Design review of a nanobody against a Staphylococcus helix-turn-helix protein

The target is a helix-turn-helix domain containing protein from Staphylococcus: MIKNLADFTEEERQKAMERYYILEPYFKKLKSVRGVSESAKVPNRKLYNWISRYKNDGLVGLIDKTRKDRNRIKIEESTIKFVQNEYFSNRGISIASIHRKTKQWCNNNTLSEPSYYQVYNIIK

The starting nanobody, numbered sequentially along its chain, is: QLQLVESGGGLVQAGGSLRLSCTASGSANAMGWFRQGPGKEREFVAYINVPIGRTYYADSVKGRFTISRDNAKNTLYLQMNSLKSEDTAVYYCAARLDVDSRWDVWGKGTRVTVSS

Backbone model:
């Protein structure tokens, strides 16, 4: 299911289309993965990764989800405040417990769930 | 480091045509055009994937603009026909060095003004 292509910029959608068209000879059984790798100058392991993502999520799976190298997700200010309030209001509470509660709270509020590491860094 | 030099901008009446050029000093995985109109965010216009030769266009320019590349001259072109006032912008040549890279290499831009 496409989860809402309209939430992505035209540039992001075009990158996904580029990846699809690189793979298209493979999908049409005109080239092997190695053949596509040679002609499109894309390493084999990237092509297998893209094939897997496409099988799972279609074109949305081919959109660059990106910030792997920067591995930093902007956290909503309300989520930061929730984490801080739980820490200061509950003496001795573990970061694991705060993380679980924060994930529930974010889910109930349609917010992105933070990682354990992100919760840890809010508290230190 | 890869350098990109644009040319071909200018003043043109609505309905007219211009051809932009961008010469690259080296190789890229993709080359393309972006533009920024007055008071607007920079937006994608068109690009070409160099190894496979396939072209990609923003919906707002399909049928009016044509991107092409001369491999021997290492030069990217944008033929802009049926120009409209909303095409007024600074046009930037950009390059992507590798299929997963961002558009990290940018020219200084060339101004296109479309008068009515």
């Amino acid at each position: 299911m496409i989860k809402n292509l309209a939430d992505f910029t035209e540039e992001e959608r075009q990158k996904a289309m580029e990846r699809y068209y690189i793979l298209e000879p493979y999908f049409k059984k005109l080239k092997s993965v190695r053949g596509v790798s040679e002609s499109a100058k894309v390493p084999n392991r990237k092509l297998y990764n893209w094939i897997s993502r496409y099988k799972n999520d279609g074109l949305v799976g081919l959109i660059d989800k990106t910030r792997k190298d920067r591995n930093r997700i902007k956290i909503e200010e309300s989520t930061i405040k929730f984490v801080q309030n739980e820490y200061f209001s509950n003496r001795g509470i573990s970061i694991a417990s705060i993380h679980r509660k924060t994930k529930q709270w974010c889910n109930n509020n349609t917010l992105s769930e933070p990682s354990y590491y992100q919760v840890y860094n809010i508290i230190k | 480091q890869l350098q990109l030099v644009e040319s071909g901008g200018g003043l043109v009446q609505a309905g007219g045509s211009l051809r932009l050029s961008c010469t690259a000093s080296g190789s890229a995985n993709a080359m393309g055009w972006f533009r920024q109109g007055p008071g607007k965010e920079r937006e994608f216009v068109a690009y070409i994937n160099v190894p496979i030769g396939r072209t990609y266009y923003a919906d707002s320019v399909k049928g009016r603009f044509t991107i092409s590349r001369d491999n021997a001259k290492n030069t990217l072109y944008l033929q802009m026909n049926s120009l409209k006032s909303e095409d007024t912008a600074v046009y930037y040549c950009a390059a992507r060095l590798d299929v997963d890279s961002r558009w990290d290499v940018w020219g200084k831009g060339t101004r296109v003004t479309v008068s009515s």

All structures and outcomes here are computed rather than measured, with each substitution's effect inferred from the predicted interface.

The first design makes Ile52Trp and Tyr56Lys in the binder, and the calculation disfavors it. Ile52 originally rests against target Ala40, and Tyr56 against target Glu18. The variant cannot be placed reliably, so neither the added bulk nor the lost ring can be singled out.

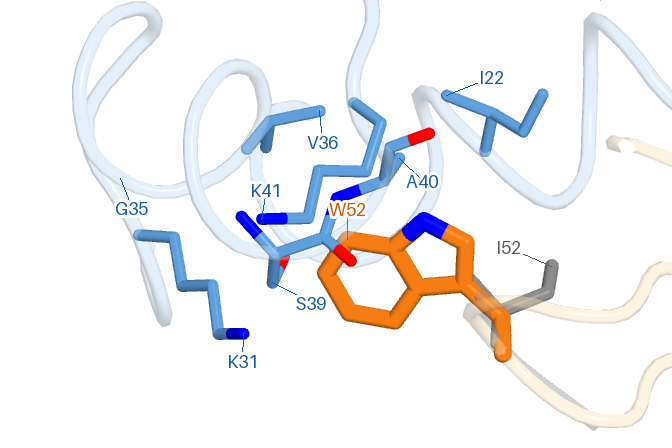
Ile52Trp laid onto the earlier pose near target Ala40 and Lys41, with the old side chain gray, the new one orange and target residues blue. These views use one predicted model apiece and draw its polar contacts as dashes; a bond that most other predictions lack is treated as absent in the text.

With Asn29Tyr and Arg102Lys, predicted affinity increases greatly. Asn29 only grazes target Glu18, whereas the longer tyrosine hydrogen-bonds to the backbone of target Ala40. Arg102 sits near the positive target residues Arg67 and Arg70, while lysine merely brushes target Lys15. The new bond, reduced repulsion or both could be responsible, and this design becomes the incumbent.

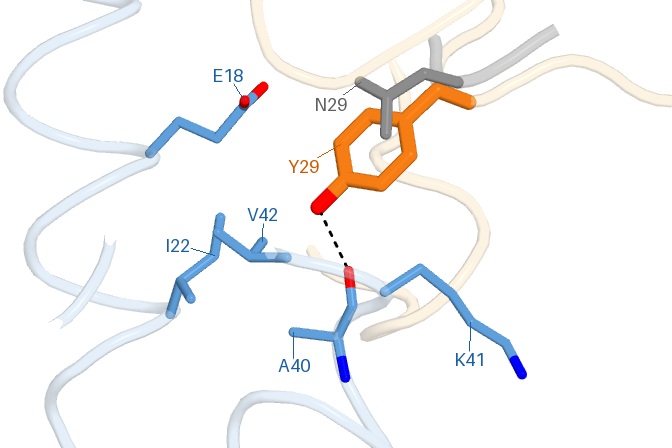
Asn29Tyr with target Glu18, Ala40 and Lys41.

Tyr47Pro with Pro51Gly comes out far behind in the prediction. In the incumbent, Tyr47 hydrogen-bonds to target Glu18 and Pro51 lies against target Ala40 and Lys41. No dependable pose emerges, perhaps because proline distorts a framework strand or glycine loosens a binding loop.

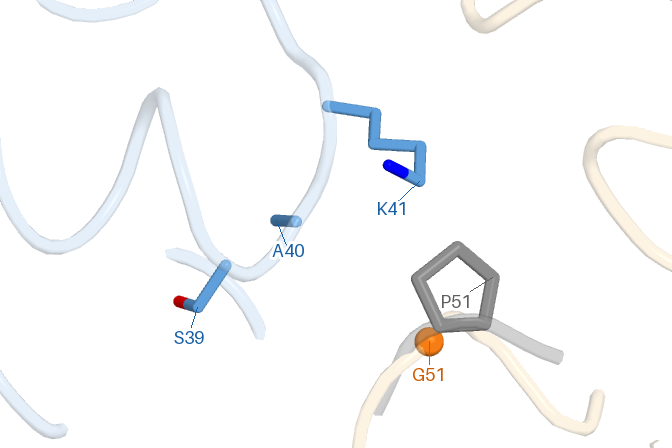
Pro51Gly with target Ser39, Ala40 and Lys41.

Combining Tyr29Arg and Ile52Val is expected to hurt badly. Both original residues engage target Ala40, and the variant's placement is uncertain. Arginine may bring an unwelcome charge toward target Lys41, while valine shortens a nonpolar contact.

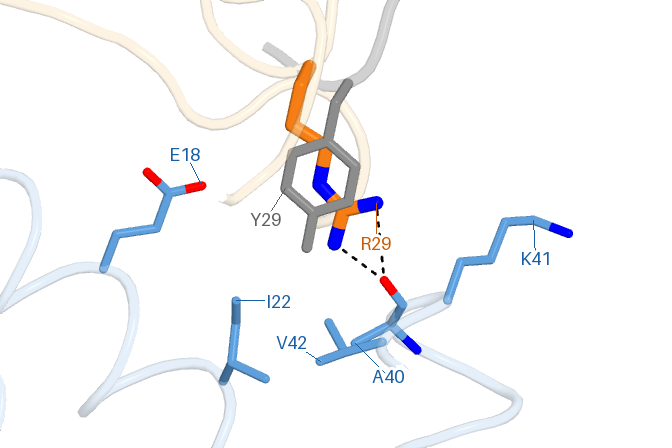
Tyr29Arg with target Ala40, Lys41 and Val42.

Val99Thr alone decreases predicted affinity. Valine nestles against target Val42, Lys46 and Trp50, but threonine only skims them. The two are similar in shape, so the likely cost is a hydroxyl replacing a methyl in a partly nonpolar patch.

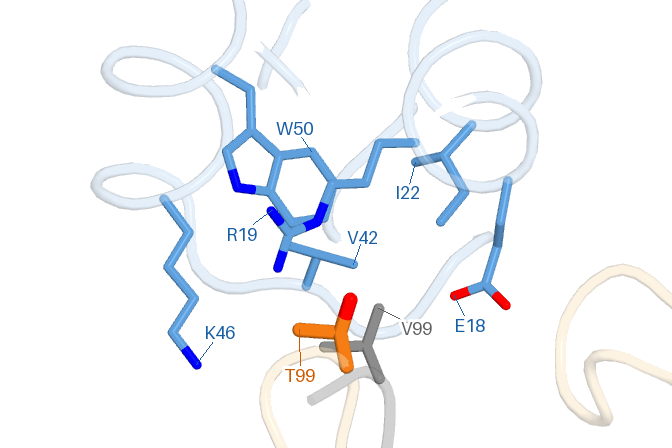
Val99Thr with target Val42, Lys46 and Trp50.

Tyr47Ile leaves the prediction essentially level. Isoleucine rests on target Gln14 and gives up the hydrogen bond to target Glu18. In possible compensation, binder Asn49 bonds to that glutamate and binder Tyr56 meets target Gln14 and Met17. The incumbent keeps its tyrosine.

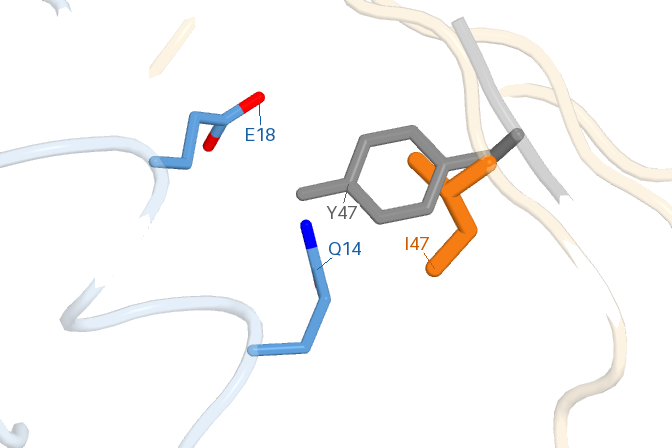
Tyr47Ile with target Gln14 and Glu18.

The pair Ile52Gly and Arg96Trp is strongly disfavored by the calculation. It removes both a side chain touching target Ala40 and a salt bridge to target Glu18, and no trustworthy complex results. Either loss could matter, as could the bulk of tryptophan.

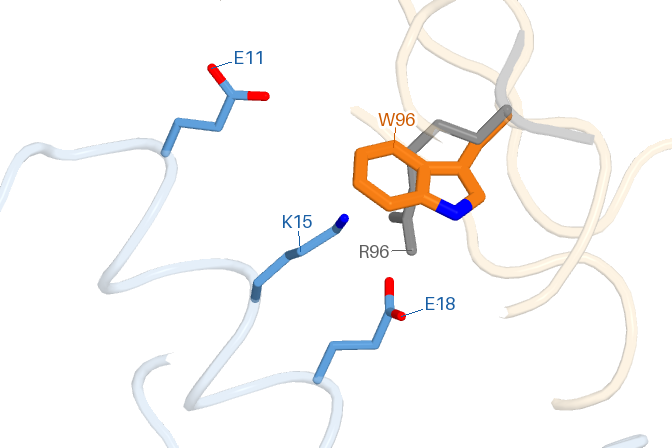
Arg96Trp laid onto the earlier pose, with target Glu11, Lys15 and Glu18.

With Pro51Leu and Val99Trp, predicted affinity decreases sharply. Leucine keeps proline's contacts with target Ala40 and Lys41, and tryptophan adds target Pro43 to valine's partners. However, binder Asp100 loses its salt bridge to target Arg19 and its backbone hydrogen bond to target Lys15, and binder Ile52 leaves target Ala40. The larger side chains seem to displace useful neighbors.

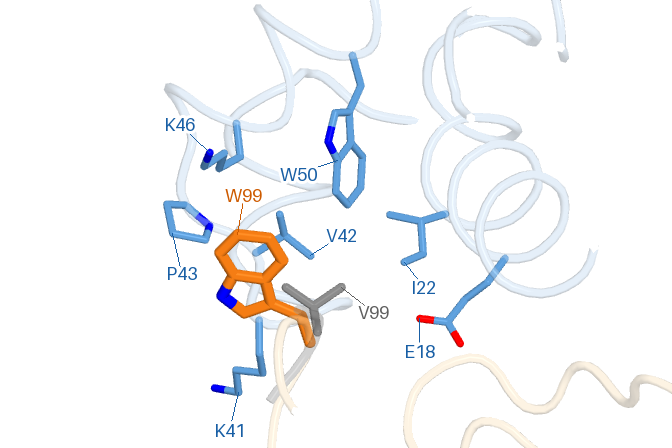
Val99Trp with target Val42, Pro43, Lys46 and Trp50.

A design carrying Tyr47His and Asn49Thr comes out behind in the prediction. Histidine preserves the hydrogen bond to target Glu18, and threonine contacts that residue more fully than asparagine does. The cost may lie in losing tyrosine's packing there, or the bond from binder Arg54 to target Tyr21.

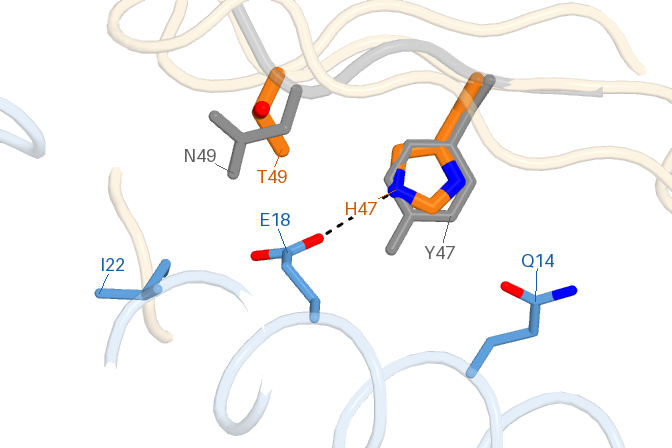
Tyr47His and Asn49Thr with target Gln14, Glu18 and Ile22.

Val99Pro together with Asp100Ala is expected to hurt considerably. Asp100 normally forms salt bridges with target Arg19 and Lys46, which alanine cannot do, and proline may bend the loop away from target Val42 and Trp50. Without a reliable pose, both explanations remain tentative.

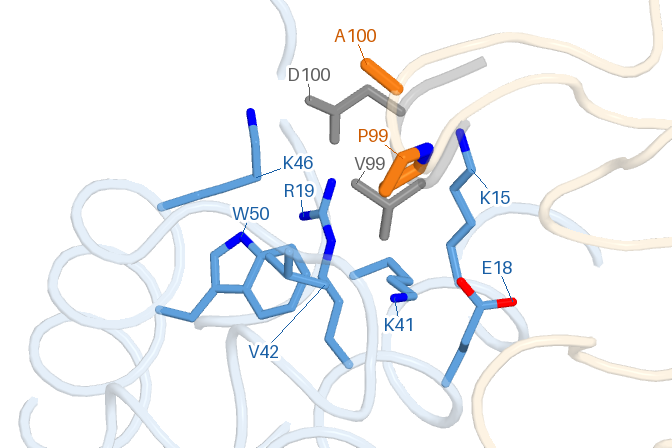
Val99Pro and Asp100Ala laid onto the earlier pose, with target Arg19, Val42, Lys46 and Trp50.

Trp103Leu falls far behind the incumbent in the prediction. The contacts do not readily explain this, since tryptophan hardly reaches target Glu11, whereas leucine lies against it and adds a backbone hydrogen bond. Binder Arg54 does lose its bond to target Tyr21, and this conserved framework tryptophan may also support the adjacent binding loop.

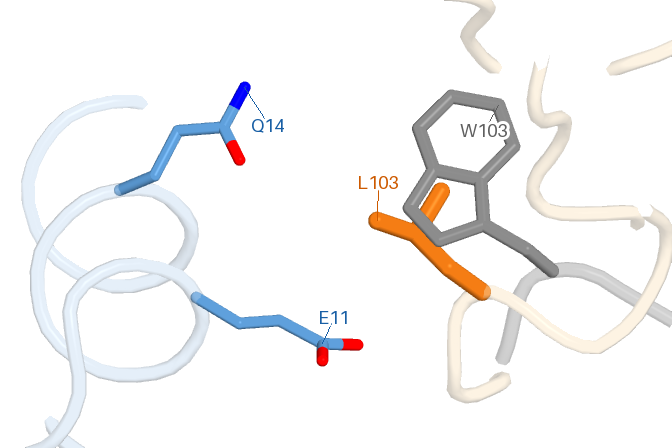
Trp103Leu with target Glu11 and Gln14.

Arg96Ala on its own greatly decreases predicted affinity. The salt bridge to target Glu18 is gone, and the binder has no well-defined placement. Arginine therefore appears to be an anchor, despite sitting near the like charge of target Lys15.

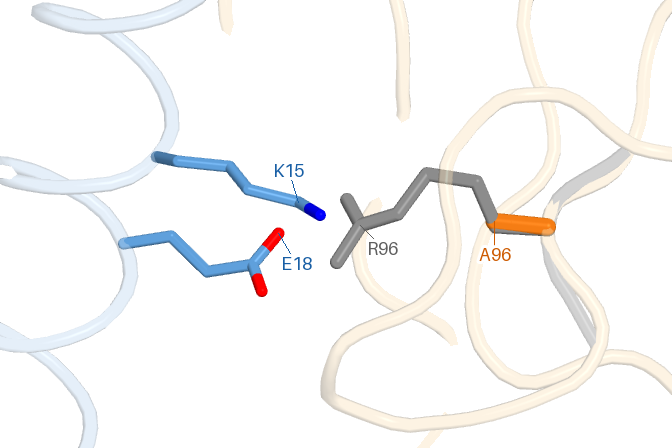
Arg96Ala laid onto the earlier pose, with target Lys15 and Glu18.

Tyr47His plus Arg96Lys is disfavored by the calculation. Both new side chains make only glancing contact with target Glu18, losing the hydrogen bond and the salt bridge, and the backbone of binder Ser101 releases target Lys15. Positive charge alone may be insufficient at position 96, although the histidine confounds that reading.

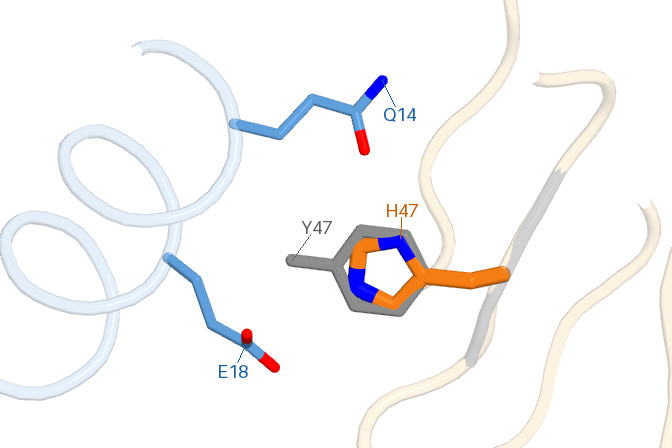
Tyr47His with target Gln14 and Glu18, the old binder laid onto the new pose.

After Arg54Val, predicted affinity is about unchanged. Valine still leans on target Tyr21 without arginine's hydrogen bond, suggesting that the bond is dispensable or offset by new contacts, such as binder Ile52 with target Ile22. The incumbent stands.

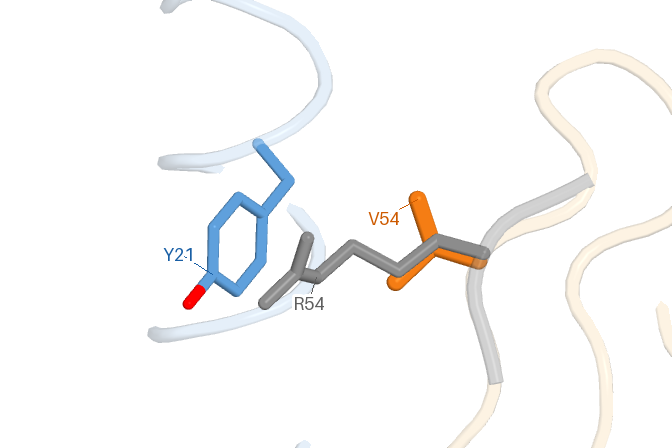
Arg54Val with target Tyr21.

Tyr47Gln with Asn49Tyr comes out far behind in the prediction. The design removes one ring from target Glu18 and adds another where asparagine lightly touches target Glu18 and Ile22. Crowding is plausible, but the modelled complex is too uncertain to show it.

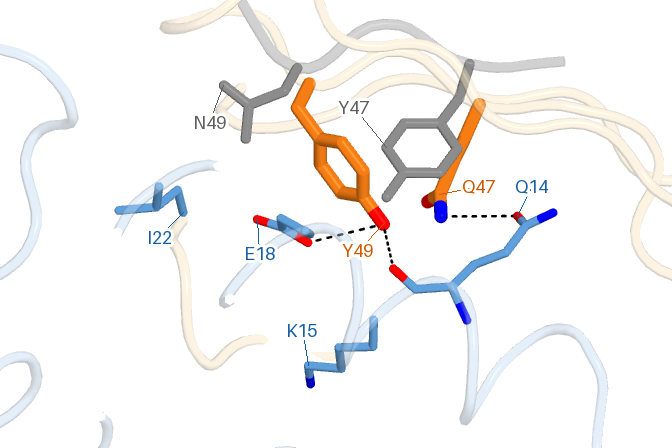
Asn49Tyr and Tyr47Gln with target Gln14, Glu18 and Ile22.

Asn49Asp and Lys102Gln together are strongly disfavored by the calculation. Aspartate presses a negative charge against target Glu18, while glutamine trades a faint contact with target Lys15 for one with target Arg70. Repulsion is the likelier cause, though neither substitution is tested alone.

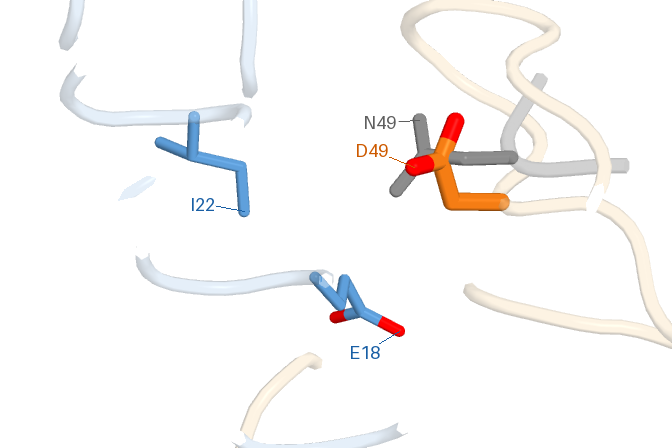
Asn49Asp with target Glu18 and Ile22.

Arg54Trp with Val99Thr comes out ahead in the prediction. Where arginine engages only target Tyr21, tryptophan spreads across target Gln14, Met17, Glu18 and Tyr21. Threonine now sits against target Val42 and Trp50 and hydrogen-bonds to target Lys46, while binder Asn49 bonds to target Glu18. Since Val99Thr alone is disfavored, the gain points to tryptophan, probably through its broad coverage of the helix. Both substitutions pass into the new incumbent.

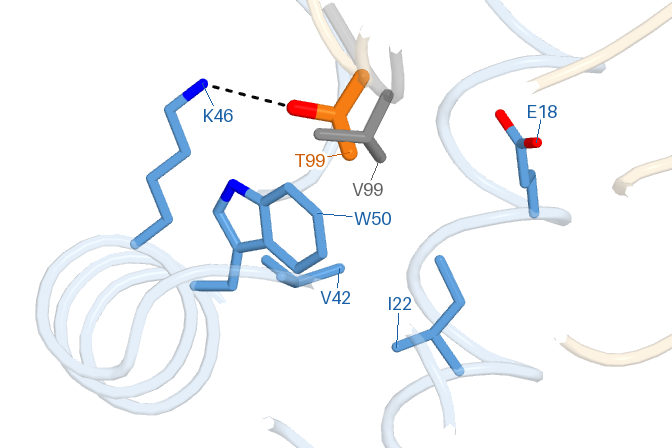
Val99Thr with target Ile22, Val42, Lys46 and Trp50.

Tyr47Ile, applied to this incumbent, increases predicted affinity. Isoleucine again keeps target Gln14 and relinquishes target Glu18. Binder Phe44 settles onto target Glu10 and Gln14, and binder Asp100 regains its backbone bond to target Lys15. With binder Trp54 and Asn49 already engaging the glutamate, tyrosine may be redundant, which would explain why a previously neutral substitution is now favored. It is carried forward.

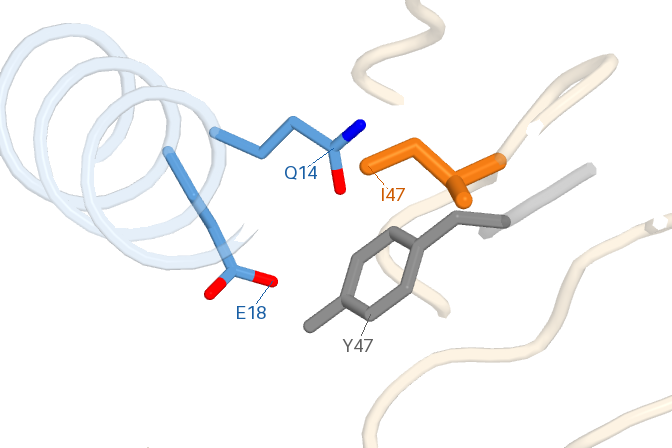
Tyr47Ile beside target Gln14 and Glu18.

The best design overall, predicted with a confident interface and far ahead of the start, carries Asn29Tyr, Tyr47Ile, Arg54Trp, Val99Thr and Arg102Lys: QLQLVESGGGLVQAGGSLRLSCTASGSAYAMGWFRQGPGKEREFVAIINVPIGWTYYADSVKGRFTISRDNAKNTLYLQMNSLKSEDTAVYYCAARLDTDSKWDVWGKGTRVTVSS

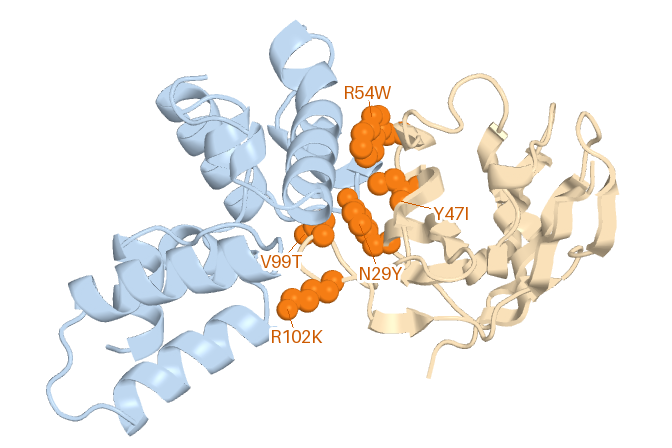
The whole final complex, with the target pale blue, the binder pale orange and side chains that differ from the start as orange spheres.

Against this target, the predictions favor paired charges surrounded by well-fitted nonpolar contacts. Binder Arg96 pairs with target Glu18, supported by a neutral hydrogen-bond donor at binder position 49, and binder Asp100 pairs with target Arg19 and Lys46. A broad aromatic side chain at binder position 54 covers target Met17, Glu18 and Tyr21, while binder Tyr29, Pro51 and Ile52 gather around target Ala40. Elsewhere on the binder, the favored pattern is a compact branched residue at 99, lysine at 102, tryptophan at 103 and, once Trp54 and Thr99 are present, isoleucine at 47.

The calculations argue most directly against removing binder Arg96 or Trp103, and against Thr99 without Trp54. Less certainly, because the evidence comes from paired substitutions, they disfavor losing Asp100, placing negative charge at 49, adding large rings at 49, 52 or 99, and introducing proline or glycine at contact positions.